# A nanobody against Clostridium single-stranded DNA-binding protein

The starting design is a nanobody (VHH) with no reliably predicted position on its target, the single-stranded DNA-binding protein from Clostridium. Every structure and every effect on binding described here comes from computation, and none has been measured.

Target sequence: MNNVSLIGRITRDLELKDFNDGKGFYTKFTLAINRIQRKDSQPEADFINVLVWNTLAETMCKYLGKGSQIGLTGRLCSSSYIDKDGNKKYSMEVVAEDFKFLDKKKEIV

Starting design: QVQLVESGGGLVQVGGSLRLSCVVSGSIFSFNLIGWYRQAPGKRREMVADILDGAAGKYAGSVKGRFTISRDNAKKTSYLQMNNVKPEDTGVYYCRLLTLNSYWGQGTQVTVSS

Computed backbone of the complex, before any changes:
């Protein structure tokens, strides 16, 4: 079982990027997730990196931006790469599978 | 199993109006993004309109101002109101639900006659 459920706010404007000569799309962003705040504590948040692929990325870039509040489900995924010094590095990301827009601001027709 | 059923297609005269419905049934993860696509013979399926839960609908430029997408979450239904139809609106109209998976309906034919 590999499943992550998050509620948070998008921390910057989204950018849709292509790969494979325009045959695929992705976006990456950081989600700010507020921790439970006690009355005499400083506000705290977790910052979680999110990767979104293809049609879901296009949809999120179409509808969402900096400050959007979303619910998100996905998988926690690790990856590795070799840096310019030849060292193997690891990173963790949530790969999004679905989202729900939680900021309800209606436009008047 | 998840099913999407379009209805309301048919013959309509140029300048006329038609309302399409898409009912989603079965066990779904969420009724989040629902949209309408169309395909004319020999052409690629193209987006017409979609609507994210909680947001205003978004439209292809060719239908903006003429078509209106709406949704009824309690009925798991989307509507496409087509006004001032043109010959180029002729095609098979499909609804699509994007959630954990992408689900498509079987399509409903819209034919605009002069």

Residues are numbered sequentially along each chain, not by an antibody scheme. Substitutions are always in the binder, and each candidate is built on and compared with the working design, the best one so far.

## The CDR loops

Leu33Pro, in CDR1, is predicted to be deleterious. Neither version docks convincingly, so contacts cannot explain the result. Proline restricts the backbone and removes an amide hydrogen, which may disturb the loop. The starting sequence remains the working design.

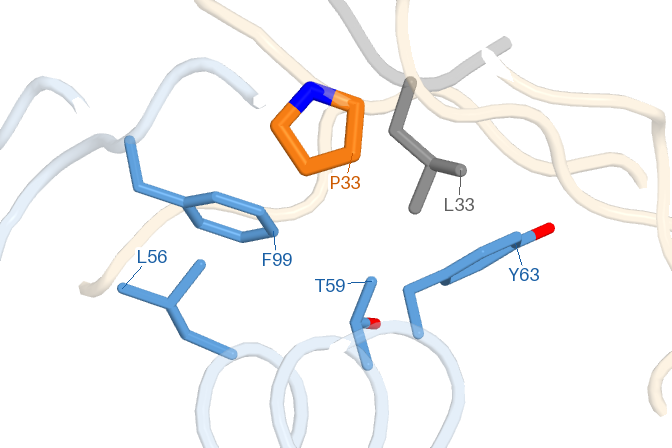
Leu33Pro is shown with target Leu56, Thr59, Tyr63 and Phe99, with the old side chain gray, the new one orange and target residues blue. The close-ups each come from a single predicted structure, whose polar contacts are dashed; the text follows the consensus of the predictions, so the two can differ.

Arg96Asn replaces a long, positive side chain at the base of CDR3 with a short, neutral one, and predicted affinity decreases. The binder's placement stays uncertain, leaving no particular interaction to blame. Binder Arg96 is retained.

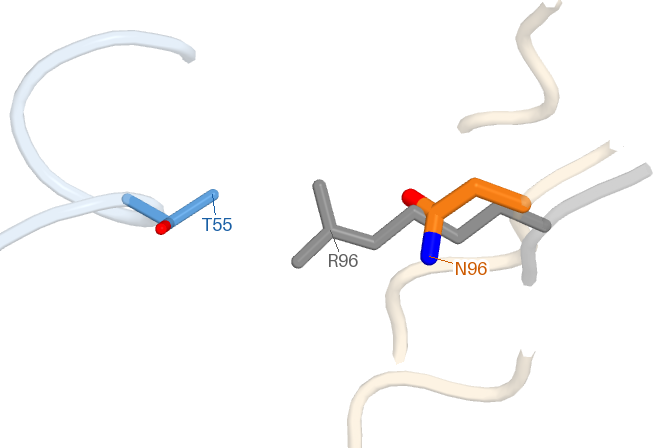
Arg96Asn is shown with target Thr55.

In CDR2, Leu52His also lowers predicted affinity. Histidine is more polar than leucine and could weaken a hydrophobic patch, although there is no dependable model of the complex to check this against. The leucine stays.

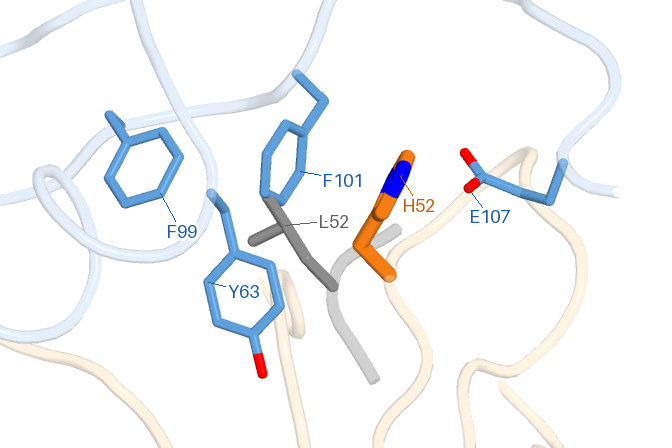
Leu52His is shown with target Tyr63, Phe99, Phe101 and Glu107.

Next door, Asp53Gln is predicted to be deleterious. It removes a negative charge and lengthens the side chain. With the binding geometry still unresolved, either change could be responsible, and the candidate is dropped.

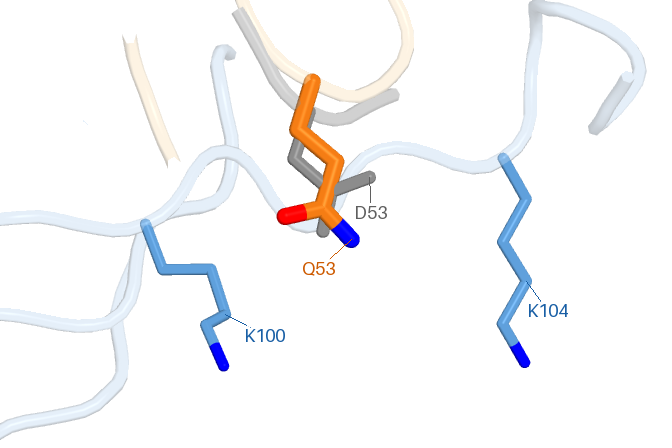
Asp53Gln is shown with target Lys100 and Lys104.

Asp53Glu lengthens the same side chain while keeping its charge, and predicted affinity again decreases. There are no trustworthy contacts to compare, but charge alone appears insufficient to replace aspartate. Binder Asp53 is kept.

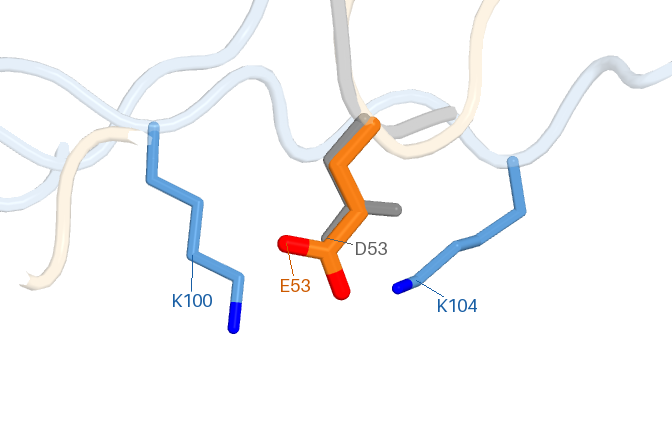
Asp53Glu is shown with target Lys100 and Lys104.

Back in CDR1, Asn32Glu is predicted to be deleterious and is discarded. A neutral amide that can donate hydrogen bonds becomes a longer carboxylate that accepts them. The binder still has no settled orientation, so the cause is unknown.

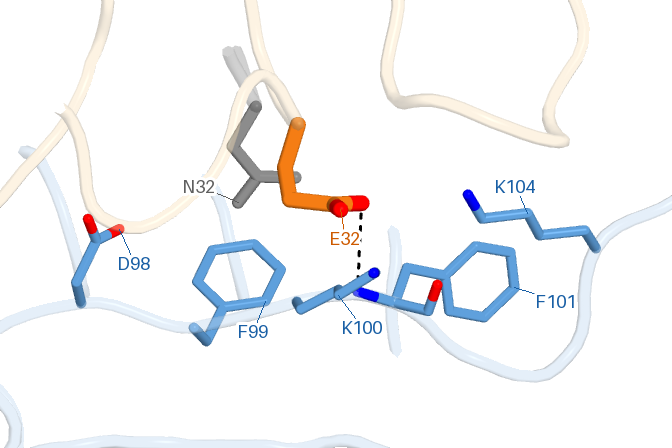
Asn32Glu is shown with target Asp98, Phe99, Lys100, Phe101 and Lys104.

With Thr99Asp in CDR3, predicted affinity decreases. The substitution trades a branched, neutral side chain for an acid, without producing a credible docking arrangement that could explain the loss. The working design is unchanged.

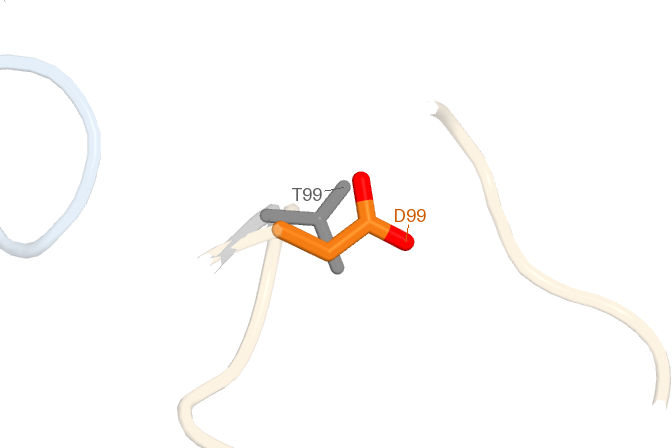
Thr99Asp is shown with the old binder laid onto the new pose and no target residue close enough to be drawn.

The pair Asp53Asn/Arg96Lys is predicted to be deleterious. The first substitution keeps the shape and loses the charge, while the second keeps the charge and alters the shape. Their effects cannot be separated, the interface remains undefined, and neither is carried forward.

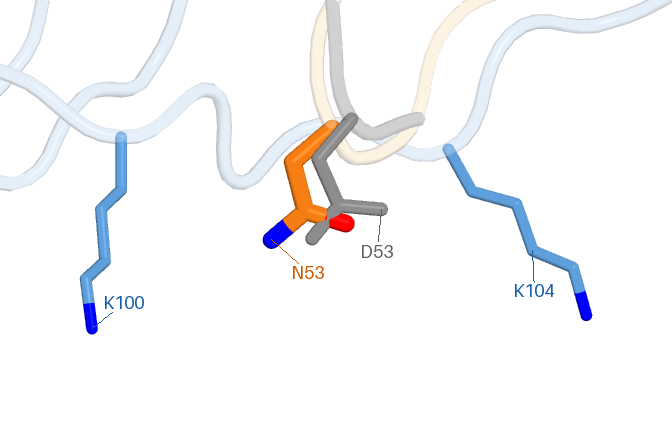
Asp53Asn is shown with target Lys100 and Lys104.

Ala55Val adds hydrophobic bulk to CDR2, and predicted affinity falls. The branched side chain may be harder to accommodate, but the modelled complex is too uncertain to demonstrate crowding. Binder Ala55 stays.

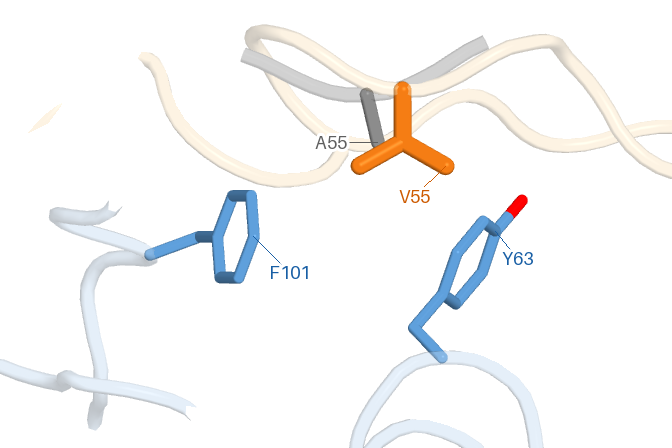
Ala55Val is shown with target Tyr63 and Phe101.

Asp50Glu, at the start of CDR2, is predicted to be deleterious. As at binder position 53, an extra methylene is costly even though the charge is preserved. No reliable contacts show why, and the aspartate is retained.

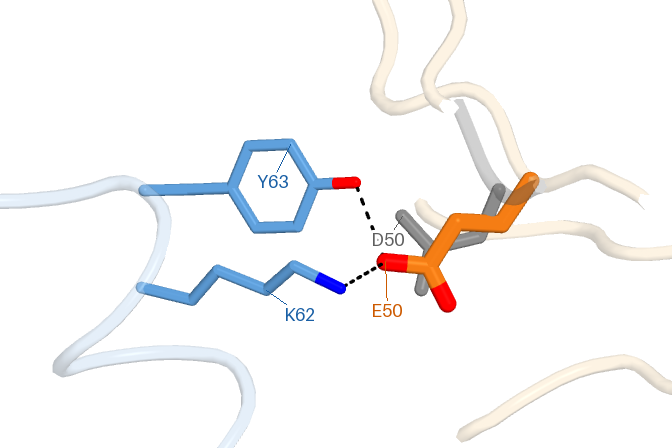
Asp50Glu is shown with target Lys62 and Tyr63.

Asn32Ile puts a hydrophobic side chain into CDR1, and predicted affinity decreases. Docking is again ambiguous. Both an acidic and a nonpolar replacement fare worse than asparagine, which suggests that its small size or its amide matters. The starting sequence is still the working design.

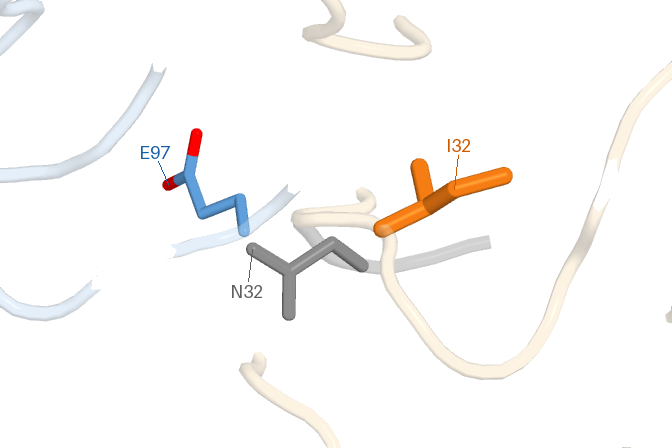
Asn32Ile is shown with target Glu97, with the old binder laid onto the new pose.

Phe29Arg, also in CDR1, is predicted to be beneficial. The phenylalanine version has no dependable placement, whereas this candidate has contacts that can be read: binder Arg29 lightly brushes target Thr73 and Glu97.

Target Glu97 and Asp98 form an acidic stretch on a strand, so a positive side chain plausibly suits this region better than an aromatic ring. The direct contacts are too slight to account for the gain alone, and longer-range attraction may contribute. Phe29Arg enters the working design.

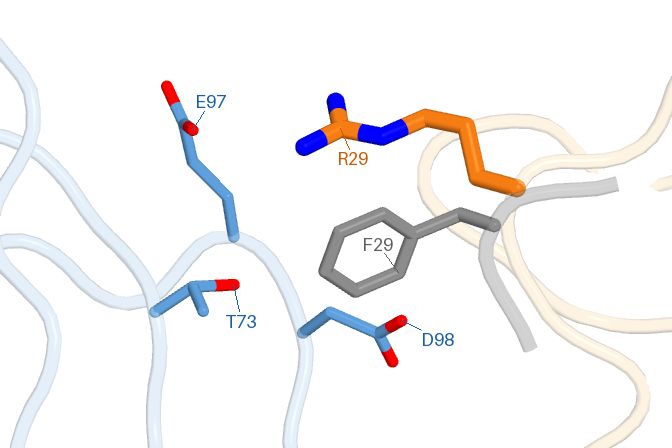
Phe29Arg is shown with target Thr73, Glu97 and Asp98.

## Positions facing the target helix

With Leu98Arg in CDR3, predicted affinity increases greatly. Binder Leu98 rests against Thr55 on a target helix. Arginine in its place forms a hydrogen bond to that threonine and a salt bridge to target Glu58.

These two target residues lie about one helical turn apart, presenting a hydroxyl and a carboxylate on the same face. Leucine offers them only nonpolar contact, while arginine has the reach and the charged hydrogen-bond donors to engage both. That match probably explains the gain. The working design now carries Phe29Arg/Leu98Arg.

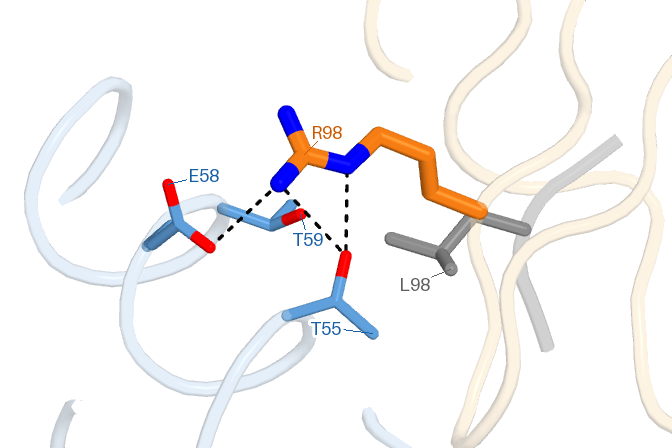
Leu98Arg is shown with target Thr55, Glu58 and Thr59.

Leu33Asn/Arg98Glu, spanning CDR1 and CDR3, is predicted to be strongly deleterious. Binder Leu33 lies against target Thr59 and Tyr63, and asparagine keeps only the threonine contact. Binder Glu98 sits against target Thr55 and hydrogen-bonds to target Thr59, but the arginine's hydrogen bond to target Thr55 and salt bridge to target Glu58 are gone.

The new hydrogen bond seems a poor exchange for losing an aromatic contact and placing an acid near another acid. How the loss divides between the substitutions is unknown. The working design keeps Leu33 and Arg98.

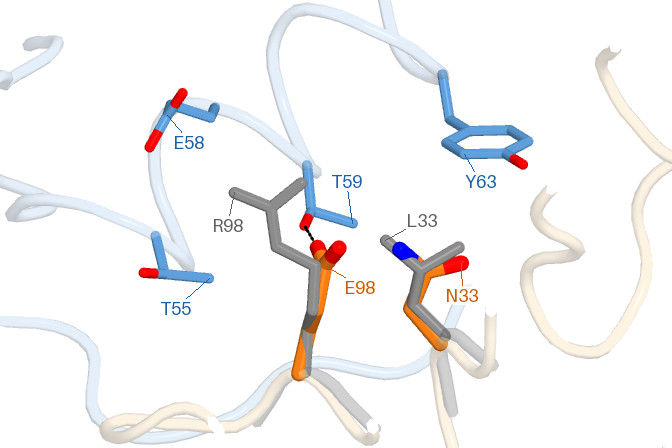
Leu33Asn/Arg98Glu is shown with target Thr55, Glu58, Thr59 and Tyr63.

## The target strand and its surroundings

Ser30Lys/Gly54Glu changes CDR1 and CDR2 together, and predicted affinity decreases sharply. In the working design, binder Ser30 hydrogen-bonds to target Asp98, and binder Gly54 grazes target Phe101, Asp103 and Lys105. After the substitutions, the binder can no longer be placed with confidence.

Lysine might look like a good partner for an aspartate, but it may be too long to reproduce serine's close hydrogen bond. Glutamate removes glycine's backbone freedom and could bring a negative charge near target Asp103. Either or both may be responsible, and both are rejected.

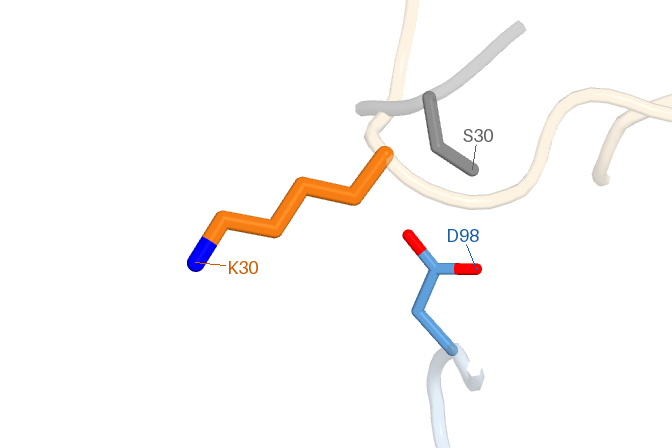
Ser30Lys is shown with target Asp98.

Asp53Glu, now made in the design carrying both new arginines, is predicted to be neutral. Binder Asp53 forms a salt bridge with target Lys100, whereas glutamate makes only glancing contact with target Lys100 and Phe101.

Losing the bridge at no clear cost suggests that it contributes little, as is common for exposed charge pairs. The same substitution is predicted to be deleterious in the starting design, so its effect depends on the surrounding sequence. The working design keeps the aspartate.

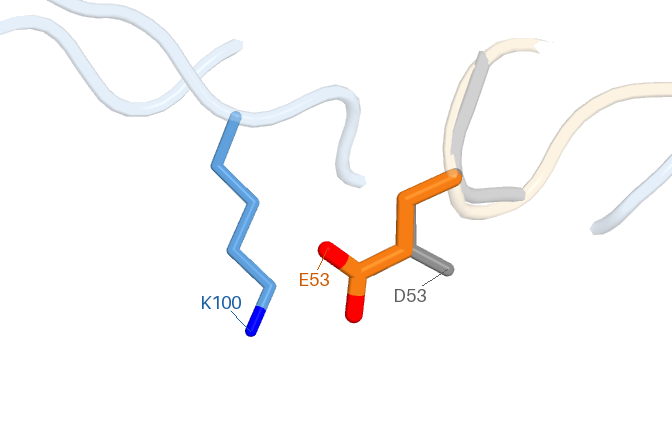
Asp53Glu is shown with target Lys100.

Thr99Asn/Leu100Asn, in CDR3, is predicted to be beneficial. Binder Asn99 keeps the threonine's faint contacts with target Thr55 and Leu56 and adds one with target Asp98. Binder Leu100 presses against target Glu97, while its replacement only skims that residue and target Thr55 and Leu56. Elsewhere, binder Arg29 now settles against target Glu97.

One reading is that polar amides suit this acidic edge, and that removing the leucine lets binder Arg29 approach. The asparagines' own contacts are too light to explain much, and neither substitution is tested alone. Both join the working design.

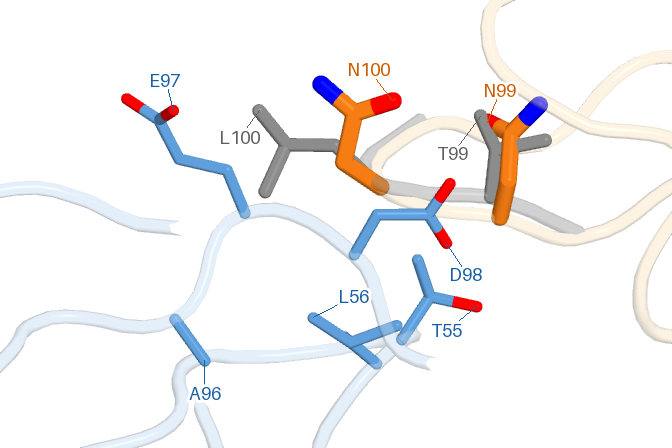
Thr99Asn/Leu100Asn is shown with target Thr55, Leu56, Ala96, Glu97 and Asp98.

With Asp53Asn/Arg98Ser, in CDR2 and CDR3, predicted affinity decreases. In this working design, binder Asp53 is only in marginal contact with target Lys100 and Phe101, and asparagine retains just the latter. Binder Ser98 scarcely reaches target Thr55, losing the arginine's hydrogen bond there and its salt bridge to target Glu58. Binder Arg29 also loses its close contact with target Glu97.

The contacts point to the missing arginine as a likely cause, since serine has neither its length nor its charge, but a contribution from Asp53Asn cannot be excluded. Neither substitution is kept.

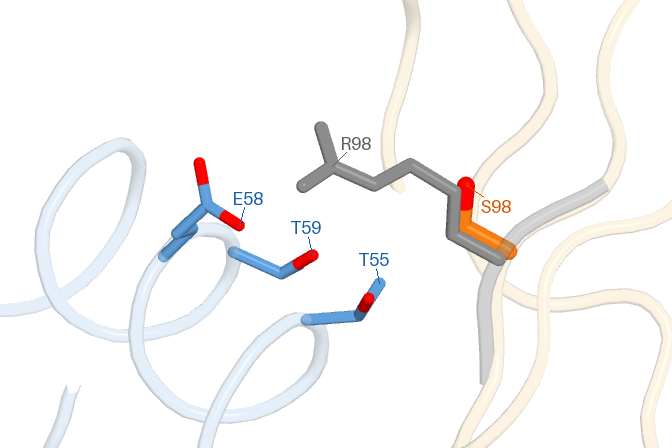
Arg98Ser is shown with target Thr55, Glu58 and Thr59.

## The whole interface

The best design overall is Phe29Arg/Leu98Arg/Thr99Asn/Leu100Asn. Its predicted affinity is far higher than that of the starting design, and it is confidently modelled across the target's helix and neighbouring strand.

Final design: QVQLVESGGGLVQVGGSLRLSCVVSGSIRSFNLIGWYRQAPGKRREMVADILDGAAGKYAGSVKGRFTISRDNAKKTSYLQMNNVKPEDTGVYYCRLRNNNSYWGQGTQVTVSS

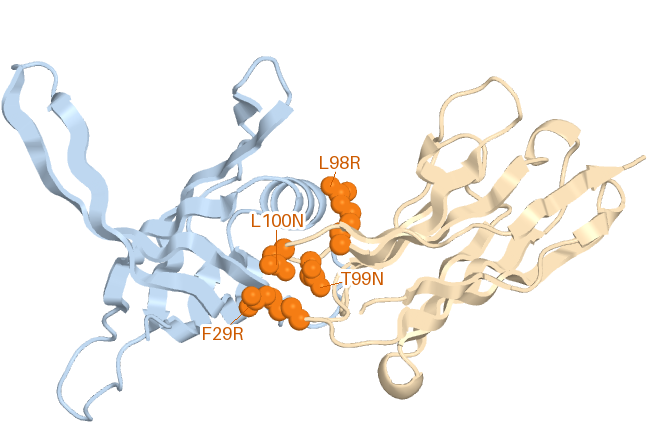
The final complex is shown with the target pale blue, the binder pale orange and the side chains that differ from the start as orange spheres.

The predictions favor long, positive side chains facing the target's acidic sites. The clearest case is binder Arg98, which engages target Thr55 and Glu58 on the helix. Binder Arg29 complements it by lying against target Glu97 and Asp98 on the strand. Nearby, neutral asparagines at binder positions 99 and 100 are favored as a pair.

The target's aromatic patch is covered by modestly sized nonpolar residues. Binder Leu33 meets target Thr59 and Tyr63, binder Leu52 meets target Tyr63, Phe99 and Phe101, and binder Ala55 fits against target Tyr63 and Phe101.

Short polar side chains supply further links. Binder Ser30 hydrogen-bonds to target Asp98, and binder Asn32 to the backbone of target Phe99. Binder Asp50 forms a salt bridge with target Lys62 and hydrogen-bonds to target Tyr63. The backbone of binder Ile51 also bonds to that tyrosine, and binder Lys58 lies along target Lys62 and Tyr63, though no candidate tests these two binder positions.

The predictions argue against proline at binder position 33, histidine at 52, valine at 55, a longer acid at 50, asparagine at 96, an acid at 99, and glutamate or isoleucine at 32, with the caveat that these results come from designs of uncertain placement. No replacement tried for binder Asp53 offers a gain. Paired substitutions further suggest keeping binder positions 30 and 54 small and position 33 hydrophobic, and avoiding an acidic or short side chain in place of binder Arg98.